# Fitting a nanobody to a helical face of a monooxygenase

A surface that mixes greasy side chains with charged ones asks a binder to cover the former without depriving the latter of polar partners. The site here is such a surface, a mostly helical face of antibiotic biosynthesis monooxygenase from a Syntrophomonadaceae bacterium, and the binder is a 113-residue nanobody. All structures and binding effects below come from prediction, not from laboratory measurement.

Target sequence: MITVISELSLKPGKLSVFIEGWAEIVEEYRKEPACHAYNVFVDKNNENVCFMIGKWDDEQAYQNHLESPAYKRAYTYSIGWLTREPETVICRKVI

Starting nanobody: QVQLQESGGGLVQAGGSLRLSCAASGNISSILLIGWYRQAPGKEREFVAAIGRSGGTNYADSVKGRFTISRDNAKNTVYLQMNSLKPEDTAVYYCASGVGKYWGQGTQVTVSS

A model of the two together, with the target as the first chain:
């Protein structure tokens, strides 16, 4: 199992409407058999920064997710709300 | 399940205005966000504008200041007011819900110079 963390930098003042779209996206991701968890967090001190944190079976499952229609819709939706491209880190659990 | 139907497209001269409508039906109580997208011949579909249930909005930079999205929850309808139209706004305009999961049939907007 791997954890994937994506940092999204939003245009100012867009959090509430942006997460309305992501609420729908998260429901689709959670139905994927390889998705063990998917949650959206906001920086408590900077509402323009979101963290999408997903847990996947393995790196291949995550790569398959990147090719899915749901991911492609999520990317197309999200990029119009951001000030820069998402920054993503693939993590292995160490503790 | 959601059905979306666009209307209000047509031919207009540059500098003119059109108002598009998107009527929603079906299981609309689950719809949080409705957006407008457009696709010009030979181009990929691109984001135009979106409005959330609470009224928050977002616009593509290319239409900001010229287009206004609004919603009438009593009629389950979202509107796109398009002002100061340019030939590059020529496209098929689609309304969408579910972050592009549900689409209308599209309505043609043609802006002549």
């Amino acid at each position: 199992m791997i954890t994937v963390i994506s940092e999204l930098s939003l245009k100012p003042g867009k959090l509430s409407v942006f997460i309305e779209g992501w609420a729908e996206i998260v429901e689709e991701y959670r139905k994927e058999p390889a998705c063990h968890a998917y949650n959206v967090f906001v920086d408590k001190n900077n509402e323009n920064v979101c963290f999408m944190i997903g847990k996947w079976d393995d790196e291949q499952a995550y790569q398959n997710h990147l090719e899915s229609p749901a991911y492609k819709r999520a990317y197309t939706y999200s990029i119009g709300w951001l000030t820069r491209e998402p920054e993503t880190v693939i993590c292995r659990k160490v503790i | 399940q959601v059905q979306l139907q666009e209307s209000g497209g047509g031919l207009v001269q540059a500098g003119g205005s059109l108002r598009l409508s998107c009527a929603a039906s079906g299981n609309i109580s689950s719809i949080l966000l409705i957006g407008w997208y457009r696709q010009a011949p030979g181009k990929e579909r691109e984001f135009v504008a979106a409005i959330g249930r609470s009224g928050g909005t977002n616009y593509a930079d290319s239409v900001k200041g010229r287009f206004t999205i609004s919603r009438d929850n009593a009629k389950n309808t979202v509107y796109l007011q398009m002002n100061s139209l340019k030939p590059e706004d020529t496209a098929v305009y689609y309304c969408a819900s579910g972050v592009g999961k549900y689409w209308g049939q599209g309505t043609q907007v043609t802006v002549s110079s």

Numbering is sequential along each chain rather than by an antibody scheme, and substitutions are always in the binder.

At the start, binder L32 and L33 in CDR1 rest against target E20 and Y77, respectively. In CDR2, A50 and N58 meet target W81, while V99 in CDR3 lies against target G21, I25 and Y77. Framework D61 forms a salt bridge with target K11. Each variant is built on, and compared with, the working design, meaning the best one up to that point.

## The three loops and the helical face

Q: What do L32A in CDR1 and T57P in CDR2 do together?

A: They are predicted to weaken binding, and the model cannot place the variant reliably. Alanine offers less surface to target E20 than leucine does. Binder T57 makes a backbone hydrogen bond to target K14, which proline, with its rigid ring and no amide hydrogen, may disturb. Either could be responsible.

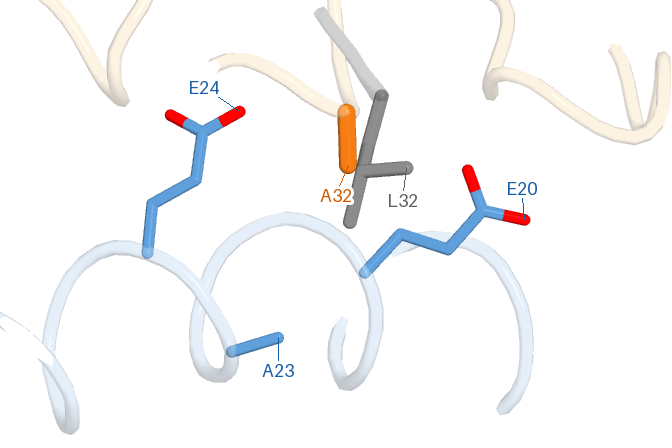
L32A near target E20, A23 and E24, with the old side chain gray, the new one orange and target residues blue, as in all close-ups. Here and below, any dashes link polar atoms that lie close in one sampled model; a bond that most other predictions lack is treated as absent in the text.

Q: How does a variant with L33G and I34V in CDR1 and V99P in CDR3 fare?

A: It ranks worse, with no dependable binding geometry. Glycine removes the side chain that meets target Y77, and proline constrains the backbone where valine covers target G21, I25 and Y77. Binder I34 has no consistent contact, so lost nonpolar cover at the other positions is a likelier cause.

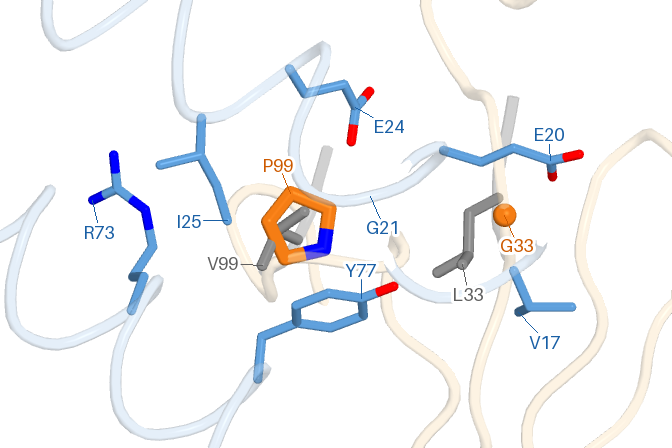
V99P and L33G among target residues including G21, I25 and Y77.

Q: What follows from L32P in CDR1 with G98P in CDR3?

A: The modelled interface improves, and this becomes the working design. Binder P32 still contacts target E20. Position 98 trades a backbone hydrogen bond to target E24 for ring contact with G21, I25 and Y77. Binder V99 shifts from target G21 and Y77 toward E24, while binder L33 gains target G21 and framework Y37 gains target T76. Proline plausibly suits this nonpolar patch and stiffens the loop, though the substitutions share the credit.

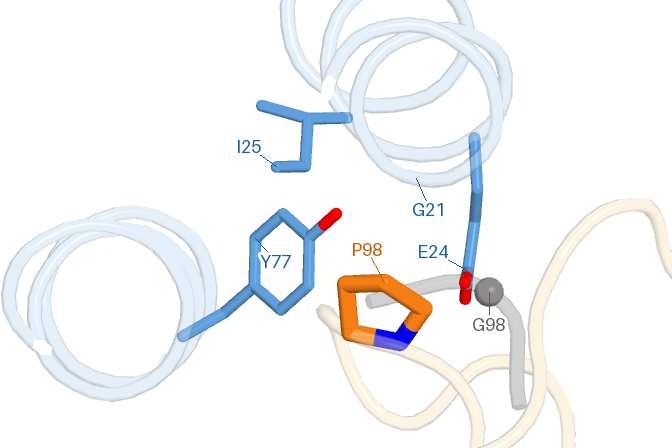
G98P beside target G21, E24, I25 and Y77, with the old binder laid onto the new pose.

Q: What is the effect of L33R in CDR1 with G56S in CDR2?

A: The variant is predicted to bind much more weakly, and its placement is uncertain. In the working design, binder L33 sits among target V17, E20, G21, Y77 and W81. Arginine might reach E20, but carrying a charge into this mostly nonpolar setting is probably costly. Serine adds a side chain where binder G56 only grazes target V17.

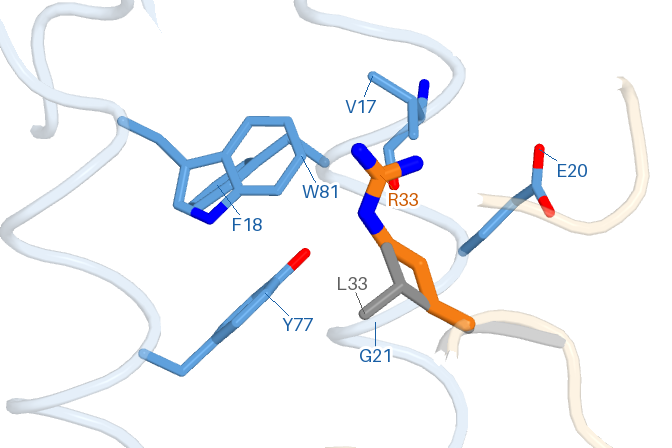
L33R near target V17, E20, Y77 and W81, with the variant laid onto the earlier design's pose.

Q: And P32L in CDR1 with G52F in CDR2?

A: The interface deteriorates sharply, leaving no trustworthy model of the complex. Leucine and proline at 32 have both contacted target E20, which puts suspicion on position 52. Glycine there skims target V17 and E20, and a phenyl ring may not fit. Losing proline's rigidity could also contribute.

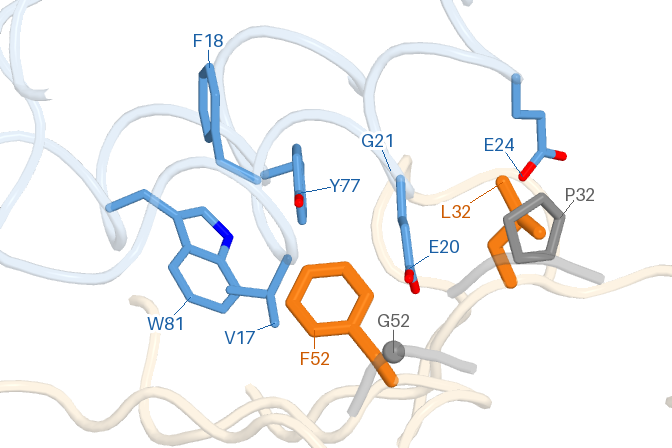
P32L and G52F near target V17, E20, G21 and Y77.

Q: Where do N58D in CDR2 and V99F in CDR3 leave the design?

A: It ranks far worse and cannot be docked convincingly. Binder N58 lies against target W81 and hydrogen-bonds to the backbone of target G80, and aspartate lacks its side-chain donor. Binder V99 already contacts target E24, I25, E28 and A74, so phenylalanine may crowd that space.

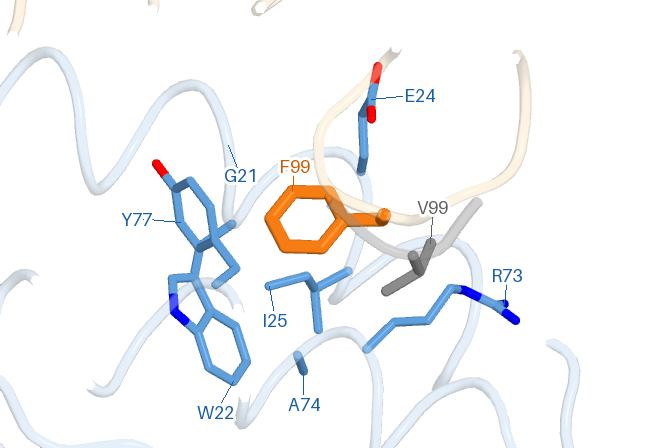
V99F near target E24, I25, R73 and A74.

## CDR2 and its neighboring loops

Q: What comes of S54Y and G56T in CDR2 with S97K in CDR3?

A: Binding is predicted to weaken. Binder T56 settles against target V17, K97 turns serine's hydrogen bond with target E24 into a salt bridge, and binder N58 and Y59 gain hydrogen bonds to target K11. However, Y54 drops serine's bond to target E20, binder L33 loses target E20 and G21, and framework F47 loses target W81. These losses apparently outweigh the new contacts.

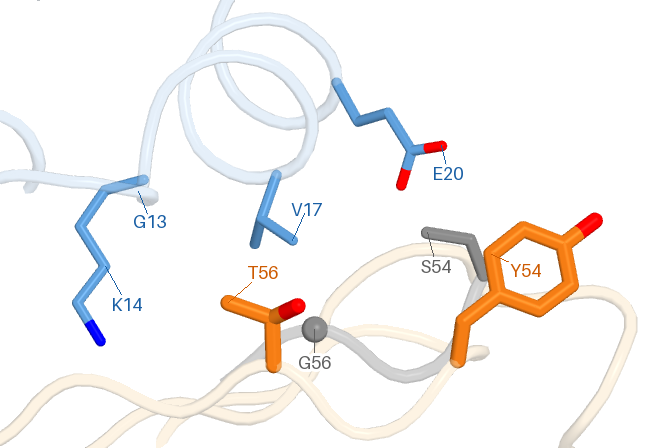
G56T and S54Y near target K14, V17 and E20.

Q: How does G56E in CDR2 combine with P98G in CDR3?

A: Much weaker binding is predicted, with no settled pose. Glycine removes the ring that covers target G21, I25 and Y77 and loosens the loop. Glutamate places a charge beside nonpolar target V17. The result fits a role for P98 without isolating it.

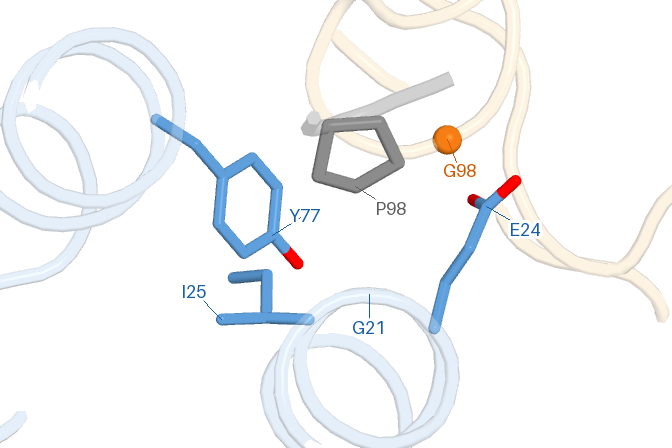
P98G beside target G21, E24, I25 and Y77.

Q: What happens with A50Y and G56Y, both in CDR2?

A: The modelled interface deteriorates greatly, and the binder's position becomes unreliable. Binder A50 touches target W81 with only a methyl group, and G56 passes by target V17. Tyrosine could offer more contact at either spot, but there may be no room for it.

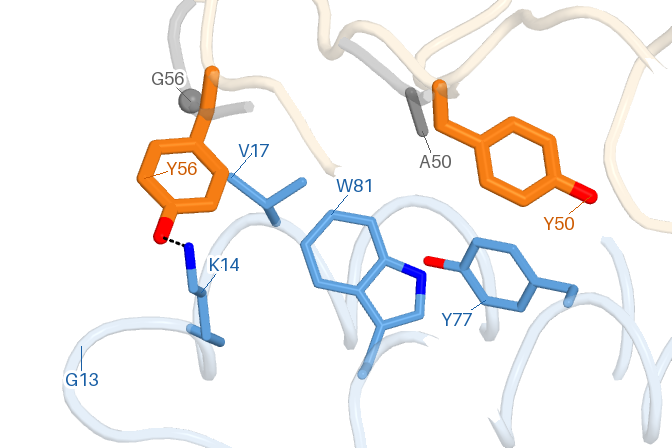
G56Y and A50Y near target K14, V17, Y77 and W81.

Q: What about A50S and Y59W, also in CDR2?

A: This variant ranks far worse, without a credible pose. Serine puts a hydroxyl against the ring of target W81, and tryptophan enlarges a residue that only brushes target K11. The contacts do not readily explain so large a drop.

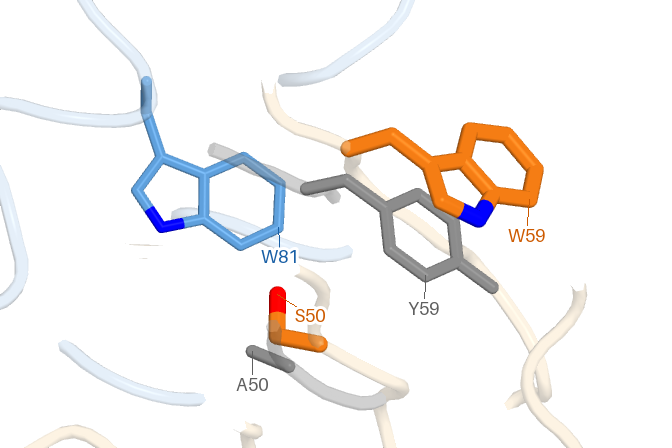
A50S and Y59W with target W81.

## CDR3 and the loops beside it

Q: What results from P32S in CDR1 and S97A in CDR3?

A: The pair is predicted to weaken binding, and the pose is left in doubt. Serine replaces the rigid ring next to target E20, while alanine removes the hydroxyl that can hydrogen-bond to target E24. Either loop may be held less securely.

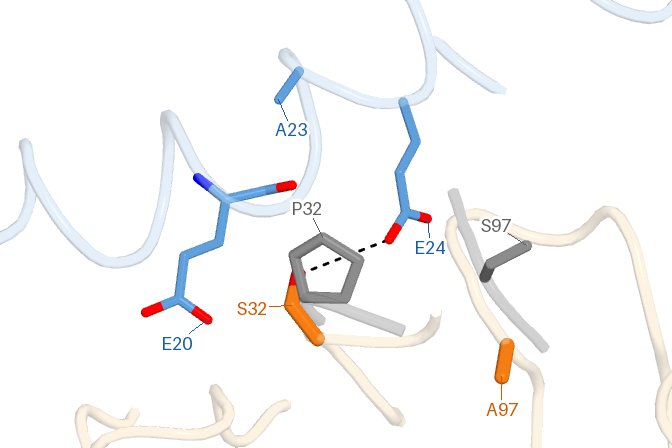
P32S and S97A near target E20, A23 and E24.

Q: How does the design respond to V99A and K101S in CDR3?

A: It is predicted to bind far more tightly and becomes the working design. Binder A99 gives up target E28 and A74 but keeps E24, I25 and a backbone hydrogen bond to R73. Binder K101 has a salt bridge to target E27 and contacts E24, yet also lies near the like charge of target K31. Serine sheds all of this and just reaches target R73, while binder S54 gains a backbone hydrogen bond to target E20. Less crowding and less repulsion may let the loop seat better, though neither substitution is tested alone.

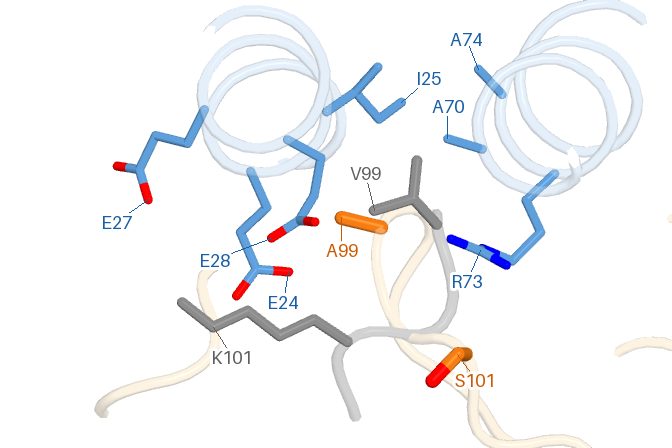
V99A and K101S near target E24, I25, E27, E28 and R73.

Q: What do L33M in CDR1, S54R in CDR2 and S101P in CDR3 bring?

A: They are predicted to strengthen binding, and all are carried into the working design. Binder M33 keeps target V17, E20, Y77 and W81 but not G21, and P101 finds nonpolar contact with target P69. Binder R54 loses the backbone bond to target E20 and forms no salt bridge in its place, while P32 also leaves E20. Methionine's flexibility or the new proline contact may explain the gain.

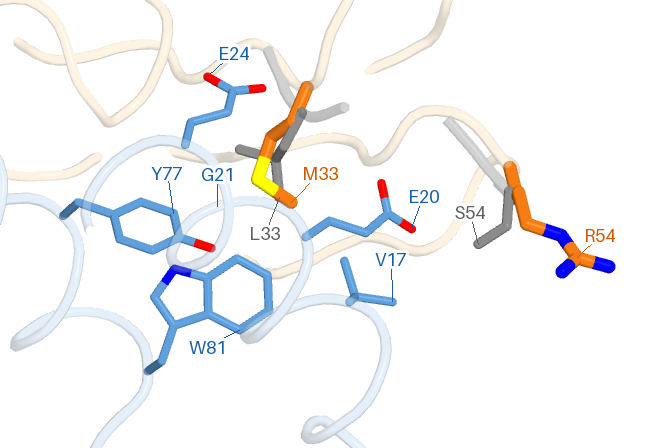
L33M and S54R near target V17, E20, Y77 and W81.

Q: What is the outcome of M33I in CDR1 with G56E in CDR2?

A: The variant ranks worse. Binder I33 gains target G21 but loses W81, perhaps because a branched side chain has less reach, and E56 rests against target V17. Binder F47 also loses target W81, R53 its backbone bond to target E20, and D61 its salt bridge to target K11. The spread of these losses suggests that the whole binder shifts.

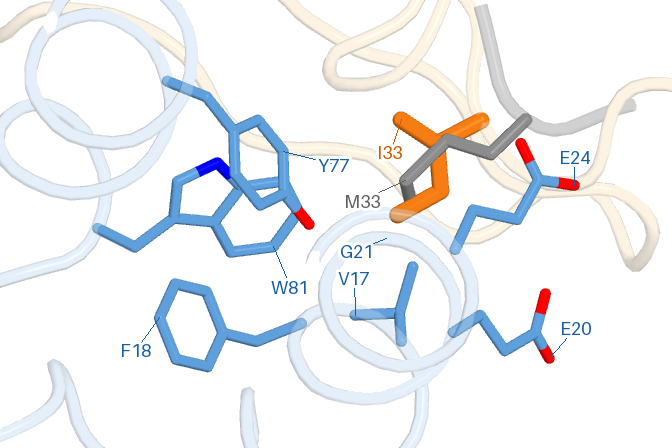
M33I among target V17, E20, G21, Y77 and W81.

Q: How do G100F and Y102W in CDR3 affect the complex?

A: The modelled interface deteriorates sharply. Both original residues make backbone hydrogen bonds to target R73. Binder F100 keeps its bond, but W102 has no lasting contact. Binder P32 regains target E20, while F47 loses target W81. The added bulk may distort the loop, although these changes only partly explain the size of the drop.

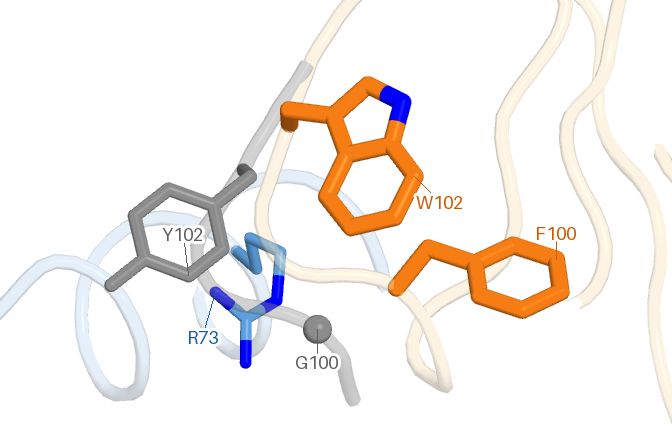
G100F and Y102W beside target R73.

## The aromatic patch and its polar rim

Q: What does N58L in CDR2 do alongside S97R in CDR3?

A: Weaker binding is predicted. Binder L58 contacts target K14, V17, Y77 and W81 but cannot make asparagine's hydrogen bonds to target K11 and G80. Binder R97 keeps a backbone bond to target R73 and adds a salt bridge to E24. Meanwhile, binder M33 loses target W81, F47 loses target G80, and Y59 loses its backbone bond to target K11. Asparagine may fix the binder's alignment in a way leucine cannot.

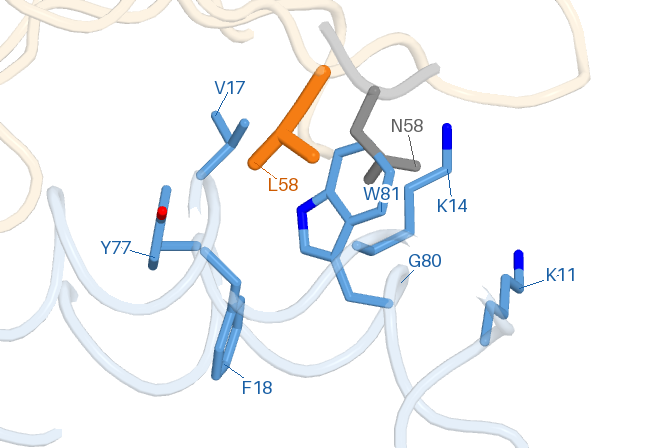
N58L among target K11, K14, V17, Y77, G80 and W81.

Q: How does a variant with G56F and N58I in CDR2 and A99Y in CDR3 rank?

A: It ranks far worse, and no reliable complex emerges. Isoleucine removes the side-chain hydrogen bonds to target K11 and G80. Phenylalanine adds bulk beside target V17, as tyrosine does against target E24 and I25. Both crowding and lost polar anchoring are plausible.

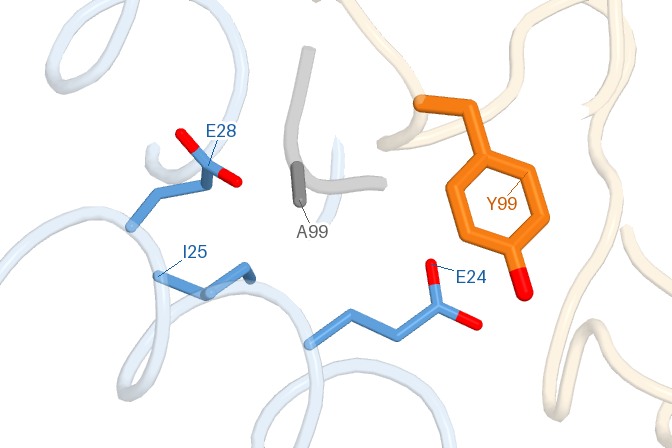
A99Y near target E24, I25 and E28, with the variant laid onto the earlier design's pose.

Q: What follows from P98E and A99P in CDR3?

A: Binding is predicted to weaken greatly, and the pose is unresolved. Glutamate brings a charge to the nonpolar patch of target G21, I25 and Y77, near acidic E24. Proline at 99 may bend the loop away from target E24 and I25, so moving the ring along by one position need not preserve its role.

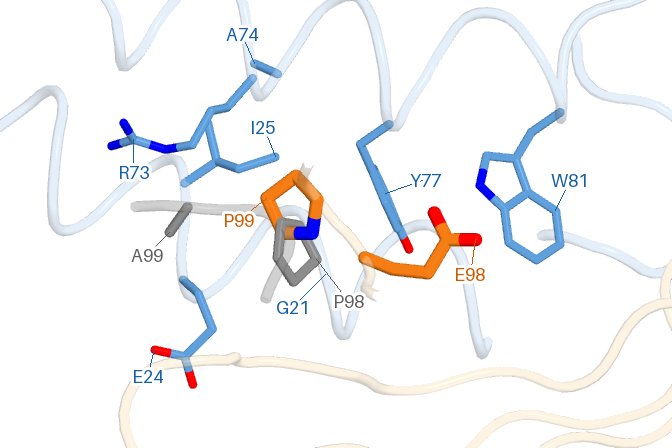
P98E and A99P near target G21, E24, I25 and Y77.

Q: What is the effect of M33H in CDR1, G52H in CDR2 and P101W in CDR3?

A: The variant is predicted to bind much more weakly, with no clear placement. Histidine at 33 puts a polar ring where methionine meets target V17, Y77 and W81. The other substitutions add bulk, at 52 beside target V17 and E20 and at 101 beside target P69. Their effects cannot be separated.

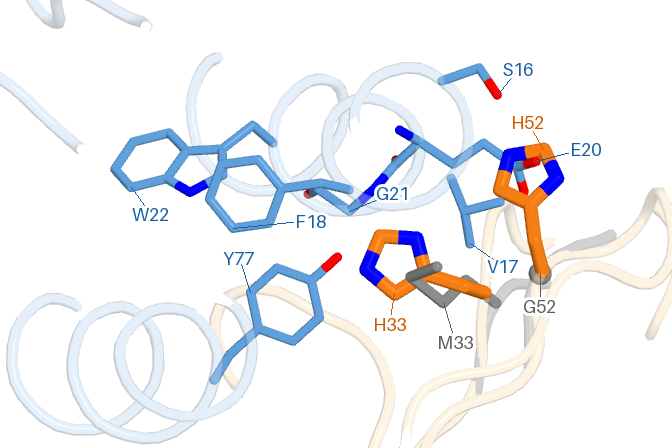
M33H and G52H near target V17, E20, G21 and Y77, with the variant laid onto the earlier design's pose.

## The whole interface

The best design overall carries L32P, L33M, S54R, G98P, V99A and K101P. It ranks far better than the start, and its interface is predicted with confidence.

Final nanobody: QVQLQESGGGLVQAGGSLRLSCAASGNISSIPMIGWYRQAPGKEREFVAAIGRRGGTNYADSVKGRFTISRDNAKNTVYLQMNSLKPEDTAVYYCASPAGPYWGQGTQVTVSS

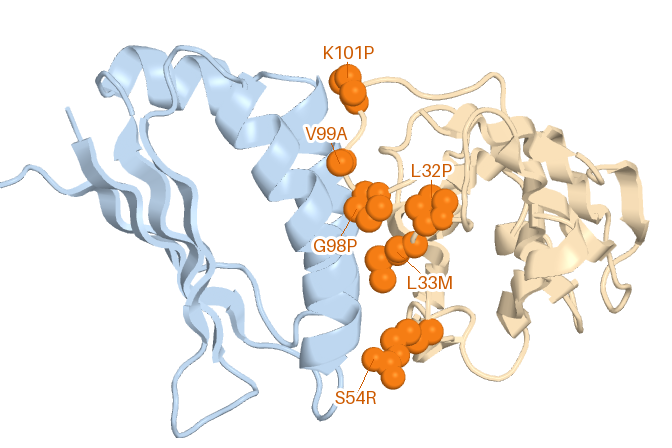
The final complex, with the target pale blue, the binder pale orange and side chains that differ from the start as orange spheres.

Every variant combines substitutions, so preferences at single positions remain inferences. The predictions favor nonpolar cover for the center of the site: methionine or leucine at binder 33 against target V17, Y77 and W81, proline at 98 against target G21, I25 and Y77, and small alanine at 99 against target E24 and I25. Binder P101 meets target P69, and framework Y37, F47 and W103 extend the contact to target T76, W81 and R73, respectively.

Around that center, the favored design relies on polar anchors. Binder N58 hydrogen-bonds to target K11 and G80, and D61 pairs with K11. The backbones of binder R53, T57 and Y59 bond to target E20, K14 and K11, respectively, and those of S97, G100 and Y102 to target R73.

The predictions disfavor variants with charged or polar residues at binder 33 or 98, replacements for A50 or N58, aromatic bulk or proline at 99, or side chains added to G52, G56 or G100. Salt bridges from position 97 to target E24 appear only in variants that rank worse. On this face, the models favor compact nonpolar contact framed by hydrogen bonds over added bulk or charge.